The target was ATP synthase subunit delta from the FCB group of bacteria.

Target sequence: MNAPEVVRRYAATLLEAAAELKSEAQVQADVERLQATLEVSAELSSCLRNRLMDSQVHRSLLESLFAGKVQPLTLNFLLLLAERRRAGLLPEILAAFTDLFDARQGILQAEVRSAVELSEEQREQLRQRLEVYTGKQVRLSARVDSSLKGGAIAQVGDTVFDGSLVRHLQRLQEQLAGALATHR

Starting minibinder: SVQVLDIFQDEDGEWVLRVRDENGEERDLDREELMSLLENRPLIVADKDDNLYFAYVKDGELEVKEIRFLQ

Structure prediction before any mutation:
């Protein structure tokens, strides 16, 4: 059984279970918490990917860290992954869950690549502008792409905005200057 | 603490959870044990063929649903 198939099955199962309990939003919040924890702890990420480790060690670790901190369904799911020796796929499963959650909620995923890092304020203002333009909720992710010679590119779903919309937002939003280059 | 090995319906249509206990022995949880396990905690479990099920208690009754990918 290949890893992409396993990732899709487990993510979809968690989402359907959350839907039955009417707790999709709460489980997504748990997913975001787990992703943040994995991002800041290379030691945890490395441990979960260590296939020489006993599955009971993975199980005990996840229970110790997250019991009482996430929904019961979410915790049970983490323990299941450990028992099935799939704890190493947790980052991919969490990402797949978010994709499925966003699709079900009608949330558009937007990626902004910019020559310079966006501030939190700039990201929030851009997210709000994209929501006005699209008429939908937007999940914004931003990254620095040094291959850009200047400016920014926004991708919303399969649509890429590199031109007038981004420049229009820049002209209306001076605080976007850090990402879209502003001159004073 | 027990390791879940399988979930299936017996010949009477009752859901059974097969587990391995601390001593390494396999046994099947009866309805009361399964209900107690689920009382405060819904579970996602896998059968021996890695099919996934969602099990929980609703209105004092055991609910088990196979989660299938309709693709």
């Amino acid at each position: 059984m290949n890893a992409p198939e396993v990732v899709r099955r487990y993510a979809a199962t968690l989402l359907e279970a959350a839907a039955e309990l009417k707790s999709e939003a709460q489980v997504q919040a748990d997913v975001e918490r787990l992703q943040a924890t994995l991002e800041v702890s290379a030691e945890l990420s490395s441990c979960l990917r260590n296939r020489l480790m006993d599955s009971q060690v993975h199980r005990s670790l996840l229970e110790s860290l997250f019991a009482g901190k996430v929904q019961p369904l979410t915790l049970n799911f983490l323990l299941l992954l450990a028992e099935r020796r799939r704890a190493g796929l947790l980052p991919e499963i969490l990402a797949a869950f978010t994709d499925l959650f966003d699709a079900r909620q009608g949330i558009l995923q937007a990626e902004v690549r910019s020559a310079v890092e966006l501030s939190e304020e700039q990201r929030e203002q851009l997210r709000q502008r994209l929501e006005v333009y699209t008429g939908k909720q937007v999940r914004l992710s931003a990254r620095v792409d040094s291959s850009l010679k200047g400016g920014a590119i926004a991708q919303v779903g399969d649509t890429v905005f590199d031109g007038s919309l981004v420049r229009h937002l820049q002209r209306l939003q001076e605080q976007l200057a850090g990402a879209l280059a502003t001159h004073r | 603490s027990v390791q879940v090995l399988d979930i299936f319906q017996d010949e009477d249509g009752e859901w059974v959870l097969r587990v391995r206990d601390e001593n390494g022995e396999e046994r099947d949880l009866d309805r009361e044990e399964l209900m107690s396990l689920l009382e405060n905690r819904p579970l996602i479990v896998a059968d021996k063929d890695d099919n996934l099920y969602f099990a929980y208690v609703k209105d004092g009754e055991l609910e088990v649903k196979e989660i299938r990918f309709l693709q």

All structures and effects on binding described here were computational predictions, not measurements.

The first mutant combined R41→Q and D47→K in the binder. R41, in a loop, had grazed target N76, and D47, on a strand, had grazed target R84. The pair was predicted to destabilize binding, so the starting design remained the reference. No reliable pose emerged. A lysine near R84 may have been repelled, but the two swaps could not be judged separately.

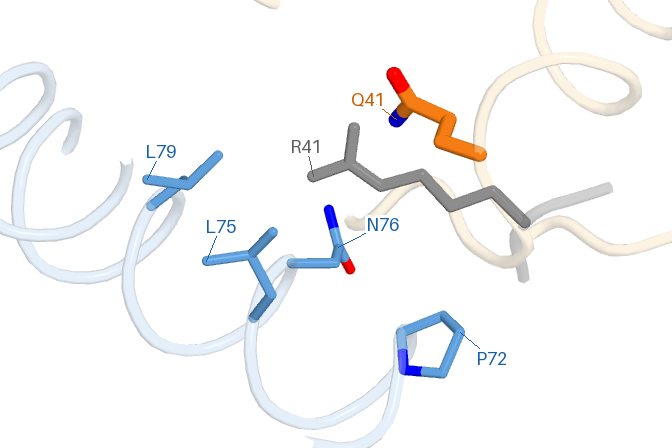
R41→Q laid onto the reference pose near target P72, L75, N76 and L79, with the old side chain gray, the new one orange and target residues blue. Each close-up shows one of several predicted models, with close polar atoms joined by dashes; the description keeps to bonds found in a majority of the models.

E66→K and L70→P changed a strand residue and a loop residue, neither in steady contact with the target. Predicted affinity moved upward, and this mutant became the reference. The new residues made no steady contacts either, so the interface offered no explanation.

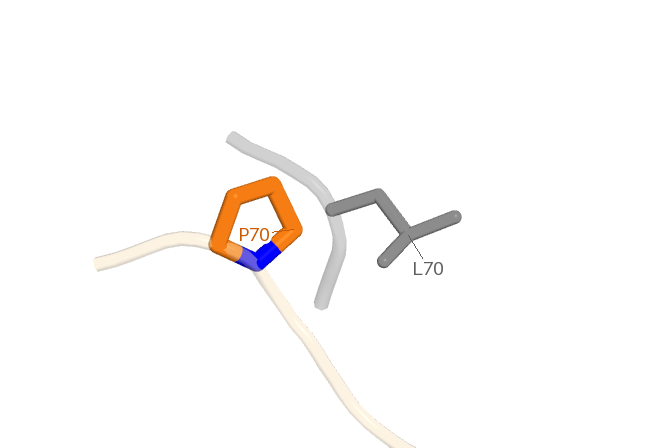
L70→P, with the old binder laid onto the new pose and no target residue close enough to draw.

L52→Y replaced a strand leucine that lay against target R9, Y10 and T13. The prediction placed it far below the reference. The complex could not be modelled with confidence, perhaps because the larger, more polar tyrosine fitted poorly in the leucine's place.

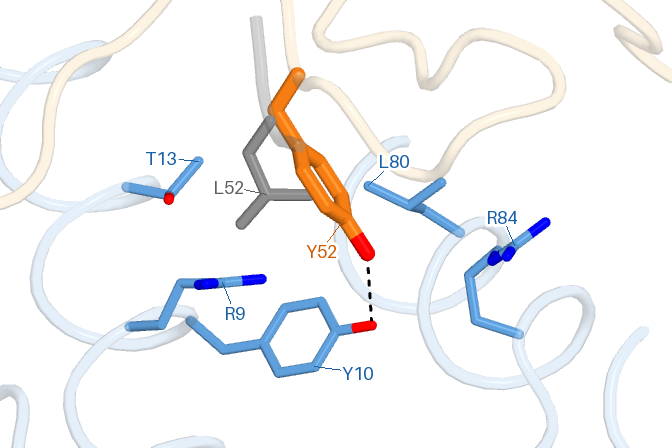
L52→Y beside target R9, Y10, T13, L80 and R84.

The next mutant paired D47→E, at the edge of target R84, with L52→R, at the contact with R9, Y10 and T13. It was computed to reduce affinity sharply and gave no dependable pose. Arginine would have brought positive charge close to target R9, although the longer acid at position 47 may also have mattered.

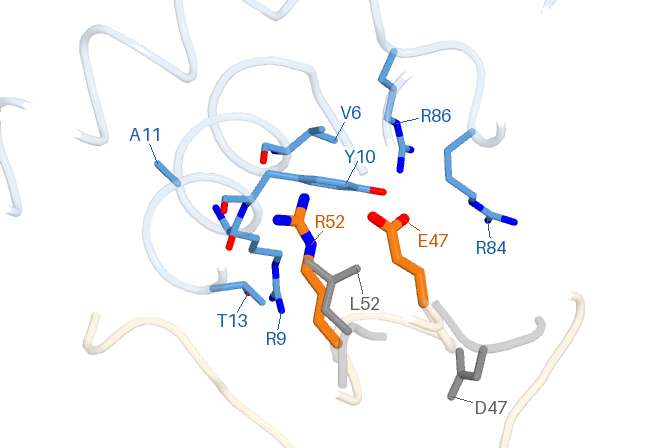
L52→R and D47→E laid onto the reference pose, with target residues including R9, Y10, T13, R84 and R86.

D47→T changed only the aspartate that brushed target R84. Modelled engagement with the target faded greatly, and the pose was uncertain. So light a contact hardly explained the loss. The aspartate may have complemented the nearby positive charge or helped shape the binder locally.

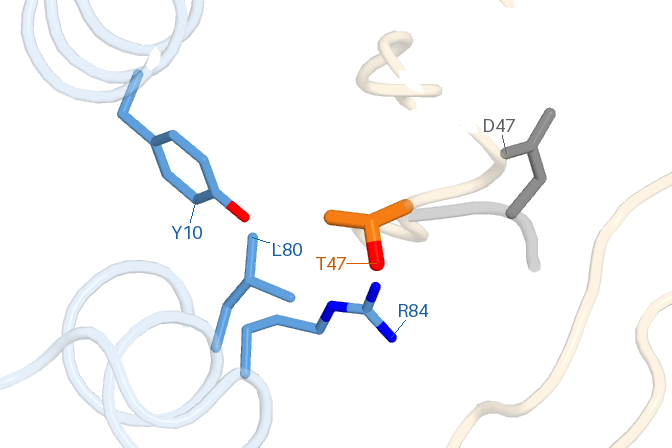
D47→T laid onto the reference pose near target Y10, L80 and R84.

D47→E, next to target R84, was then combined with L52→A, which shortened the side chain resting on R9, Y10 and T13. Predicted binding declined steeply, again without a trustworthy pose. Alanine probably left a gap, but the accompanying glutamate prevented assigning the loss to it alone.

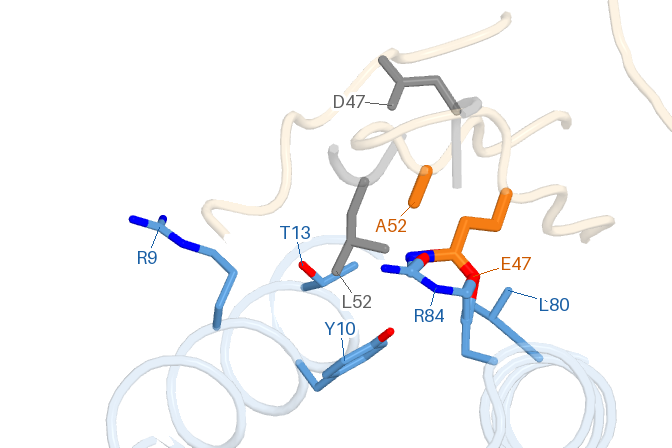
L52→A and D47→E with target R9, Y10, T13, L80 and R84.

Y56→W replaced a strand tyrosine that lay against target E20 and hydrogen-bonded to it. The swap was predicted to stabilize binding and was carried forward. Tryptophan gave up the hydrogen bond but covered both E20 and L21. Binder F54 also reached target L73, and binder K65 gained a salt bridge to target E16. The broader ring plausibly buried more nonpolar surface.

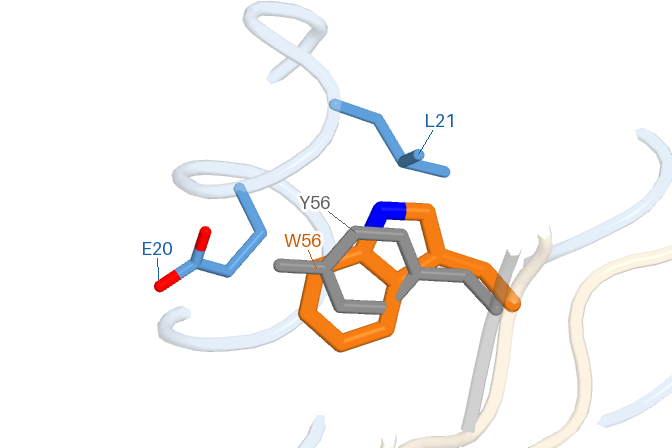
Y56→W beside target E20 and L21.

E25→N removed a charge from a binder strand position with no lasting target contact. Computed affinity hardly moved, and the reference stayed. Asparagine likewise remained clear of the target, which probably explained the indifference, although binder I67 picked up a contact with target E16.

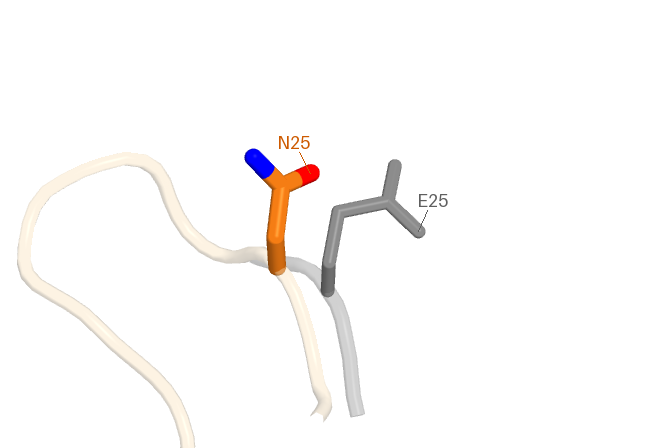
E25→N, with no target residue near enough to draw.

F54→L, W56→Y and V57→P came together on one strand. F54 had touched target A17, E20, L21 and L73, W56 had covered E20 and L21, and V57 had no steady partner. The prediction put this mutant about level with the reference, and it was not kept. Leucine reached only A17 and E20, while tyrosine touched E20 and L21 and restored the hydrogen bond to E20. Proline made no steady contact. Elsewhere, binder R41 and I67 gained contacts while I44 and K65 lost some, so the changes may have balanced.

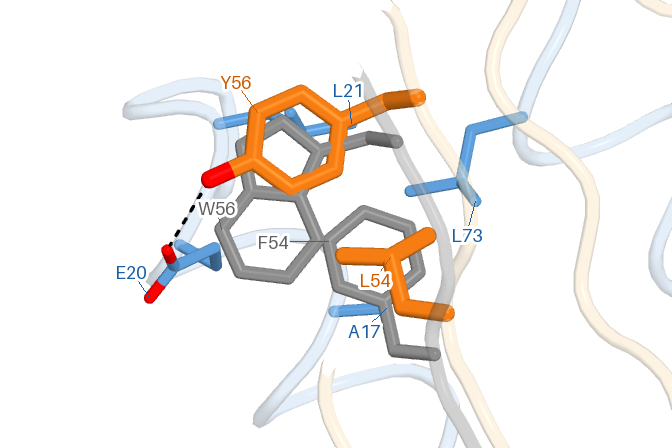
F54→L and W56→Y with target A17, E20, L21 and L73.

F54→L was next tested alone, against the same four target residues. It was predicted to be roughly neutral for affinity and was set aside. Leucine held A17 and E20 but lost L21 and L73. Binder I67 gained contact with target E16 as K65 lost its salt bridge there. A smaller hydrophobic side chain apparently sufficed.

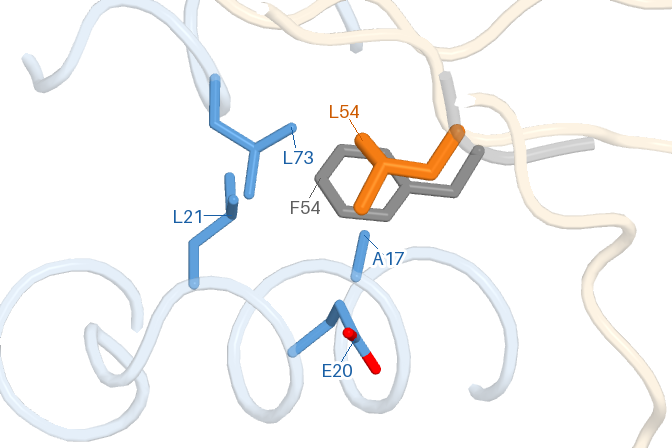
F54→L with target A17, E20, L21 and L73.

Another mutant joined F54→P, at that same patch, with F69→Y and Q71→I. In the binder's tail, F69 had rested on target R9 and A12, and Q71 had skimmed E5. Engagement was expected to weaken. Proline touched only T13 and A17, tyrosine kept only R9, and isoleucine had no steady contact. Binder D50 gained a hydrogen bond to target Y10, and I67 reached E16. Thinner packing or a proline-distorted strand could have been responsible, but no swap was isolated.

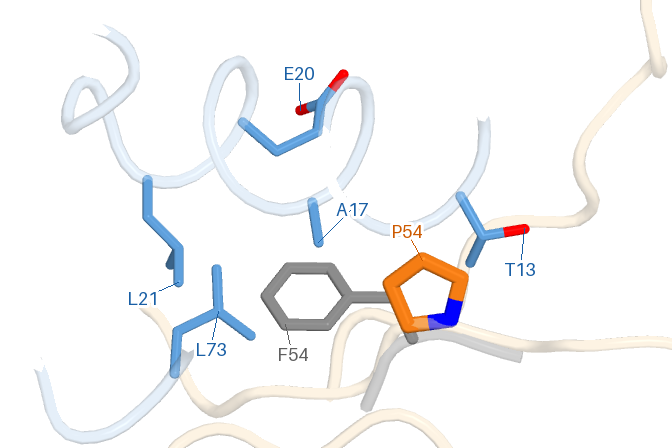
F54→P with target T13, A17, E20, L21 and L73.

A46→V, F54→W and I67→L altered three packing residues at once. A46 had sat against target R84, F54 against A17, E20, L21 and L73, and I67 against T13. Modelled binding fell far short of the reference, and no convincing pose was found. Two of the swaps added bulk, making crowding a plausible but unproven cause.

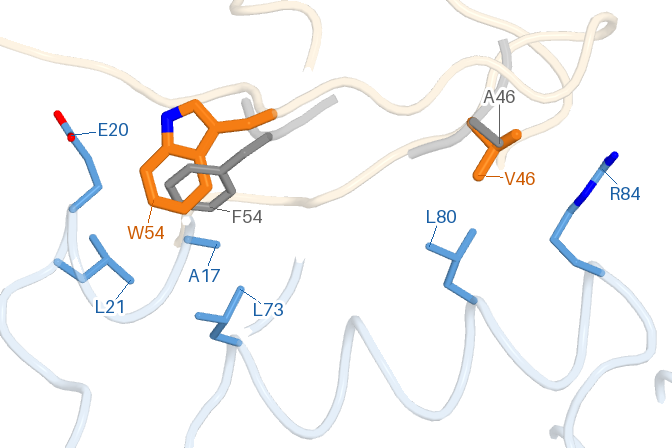
F54→W and A46→V with target A17, E20, L21, L73, L80 and R84.

Q3→V and V4→P, on the binder's first strand, came with N40→S in its helix. Only N40 had a contact, a faint one with target P72. The verdict from the prediction was stabilizing, and all three swaps entered the reference. V3 lay against target R59 and E83, P4 brushed E83, and S40 had no steady partner. Binder R20 also formed a salt bridge with E83. The interface seemed to have spread to a new patch, though the credit belonged to the group.

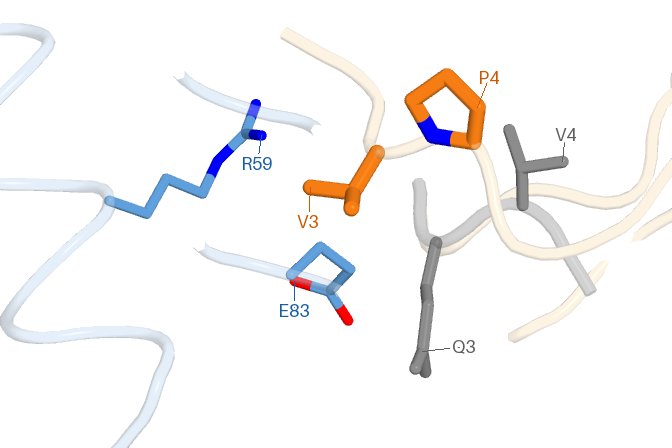
Q3→V and V4→P near target R59 and E83.

L52→H revisited the leucine on target R9, Y10 and T13. Predicted affinity moved downward, and leucine was retained. Histidine kept all three contacts and added a hydrogen bond to T13, while binder K65 lost its salt bridge to E16 and leaned on E20. Together with the earlier mutants, this suggested a site suited to a medium-sized nonpolar side chain, where an extra hydrogen bond did not repay the burial of a polar ring.

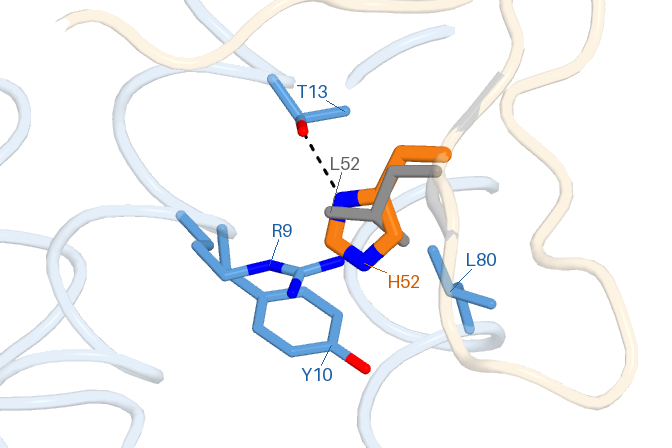
L52→H with target R9, Y10, T13 and L80.

R41→G removed a loop side chain from a residue that by then hydrogen-bonded to target N76. The prediction placed it above the reference, which it replaced. Glycine only grazed P72 and N76, so its contacts did not account for the gain. Extra backbone freedom may have let the loop settle better, an advantage the earlier glutamine would not have offered.

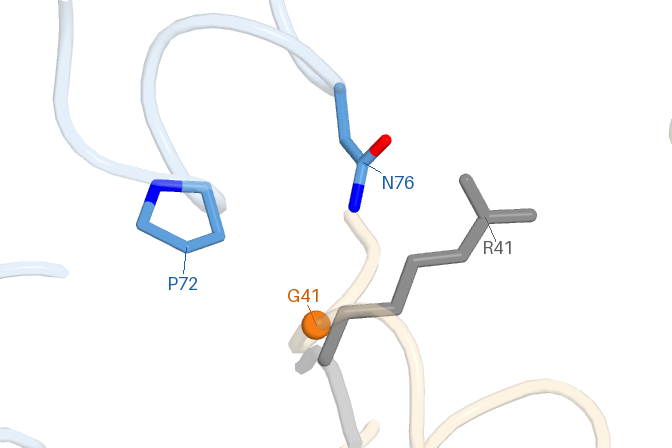
R41→G near target P72 and N76.

V3→Y enlarged the binder residue resting on target E83. It was computed to leave affinity about unchanged, and valine stayed. Tyrosine kept the packing and added a hydrogen bond to the backbone of E83. At this probably exposed edge, the bond may simply have replaced one to water.

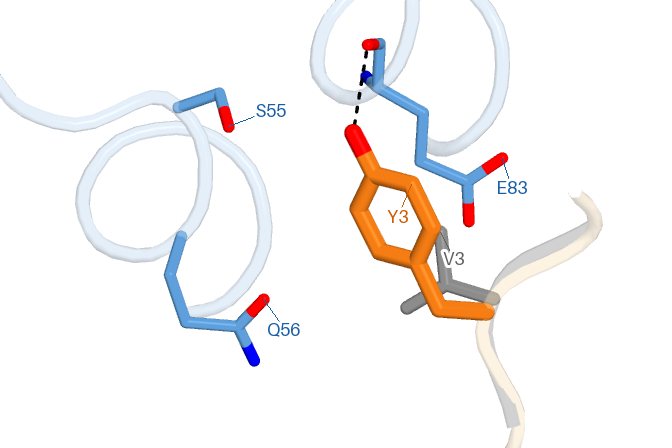
V3→Y near target S55, Q56 and E83.

P42→L and I67→Y changed two loop residues. P42 had nestled against target L21 and L73 and made a backbone hydrogen bond to N76, while I67 had touched T13 and E16. Predicted engagement faded markedly. Leucine met E20 and L21 but lost L73 and the hydrogen bond, and tyrosine added A12. Binder I44 lost target F77, F54 shifted from E20 and L21 toward T13 and E16, and D50 gained a hydrogen bond to Y10. The binder appeared to have slid along the target helix, and either swap could have caused it.

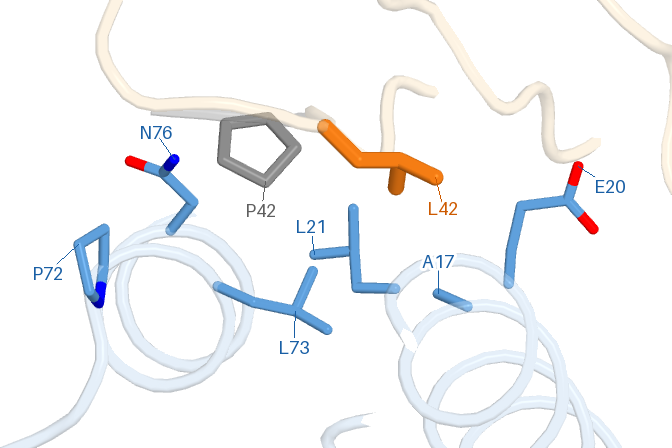
P42→L with target A17, E20, L21, P72, L73 and N76.

The best design was therefore the reference reached with R41→G, which also carried Q3→V, V4→P, N40→S, Y56→W, E66→K and L70→P. It was predicted to bind far better than the start, with a confidently modelled interface.

Final minibinder: SVVPLDIFQDEDGEWVLRVRDENGEERDLDREELMSLLESGPLIVADKDDNLYFAWVKDGELEVKKIRFPQ

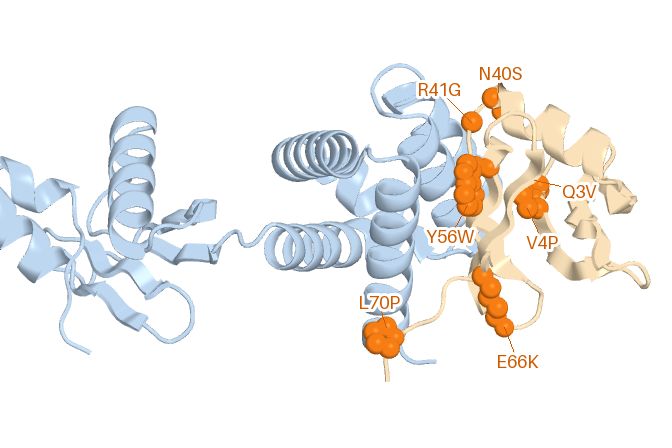
The final complex, with the target pale blue, the binder pale orange and side chains that differ from the start as orange spheres.

Overall, the predictions favored hydrophobic side chains laid across the target's helices. Binder I44, never varied, sat centrally against target T13, L14, A17, L73, F77 and L80, with P42 and L43 alongside at N76. Position 52 did best with leucine against Y10 and T13, position 54 accepted phenylalanine or leucine over A17 and E20, and position 56 favored tryptophan over E20 and L21. Binder I67 and F69 extended the packing toward target R9, A12 and E16.

Around this core, the favored design matched charges, with binder D50 facing target R84 and R86, and K65 facing E16 and E20. The predictions also favored aspartate at 47, glycine at 41, and valine or tyrosine at 3 against target E83. They argued against threonine at 47 and polar rings at 52 and, less directly, against proline at 54 or added bulk at 42, 46, 54 and 67. A new side-chain hydrogen bond was not in itself enough to improve predicted binding.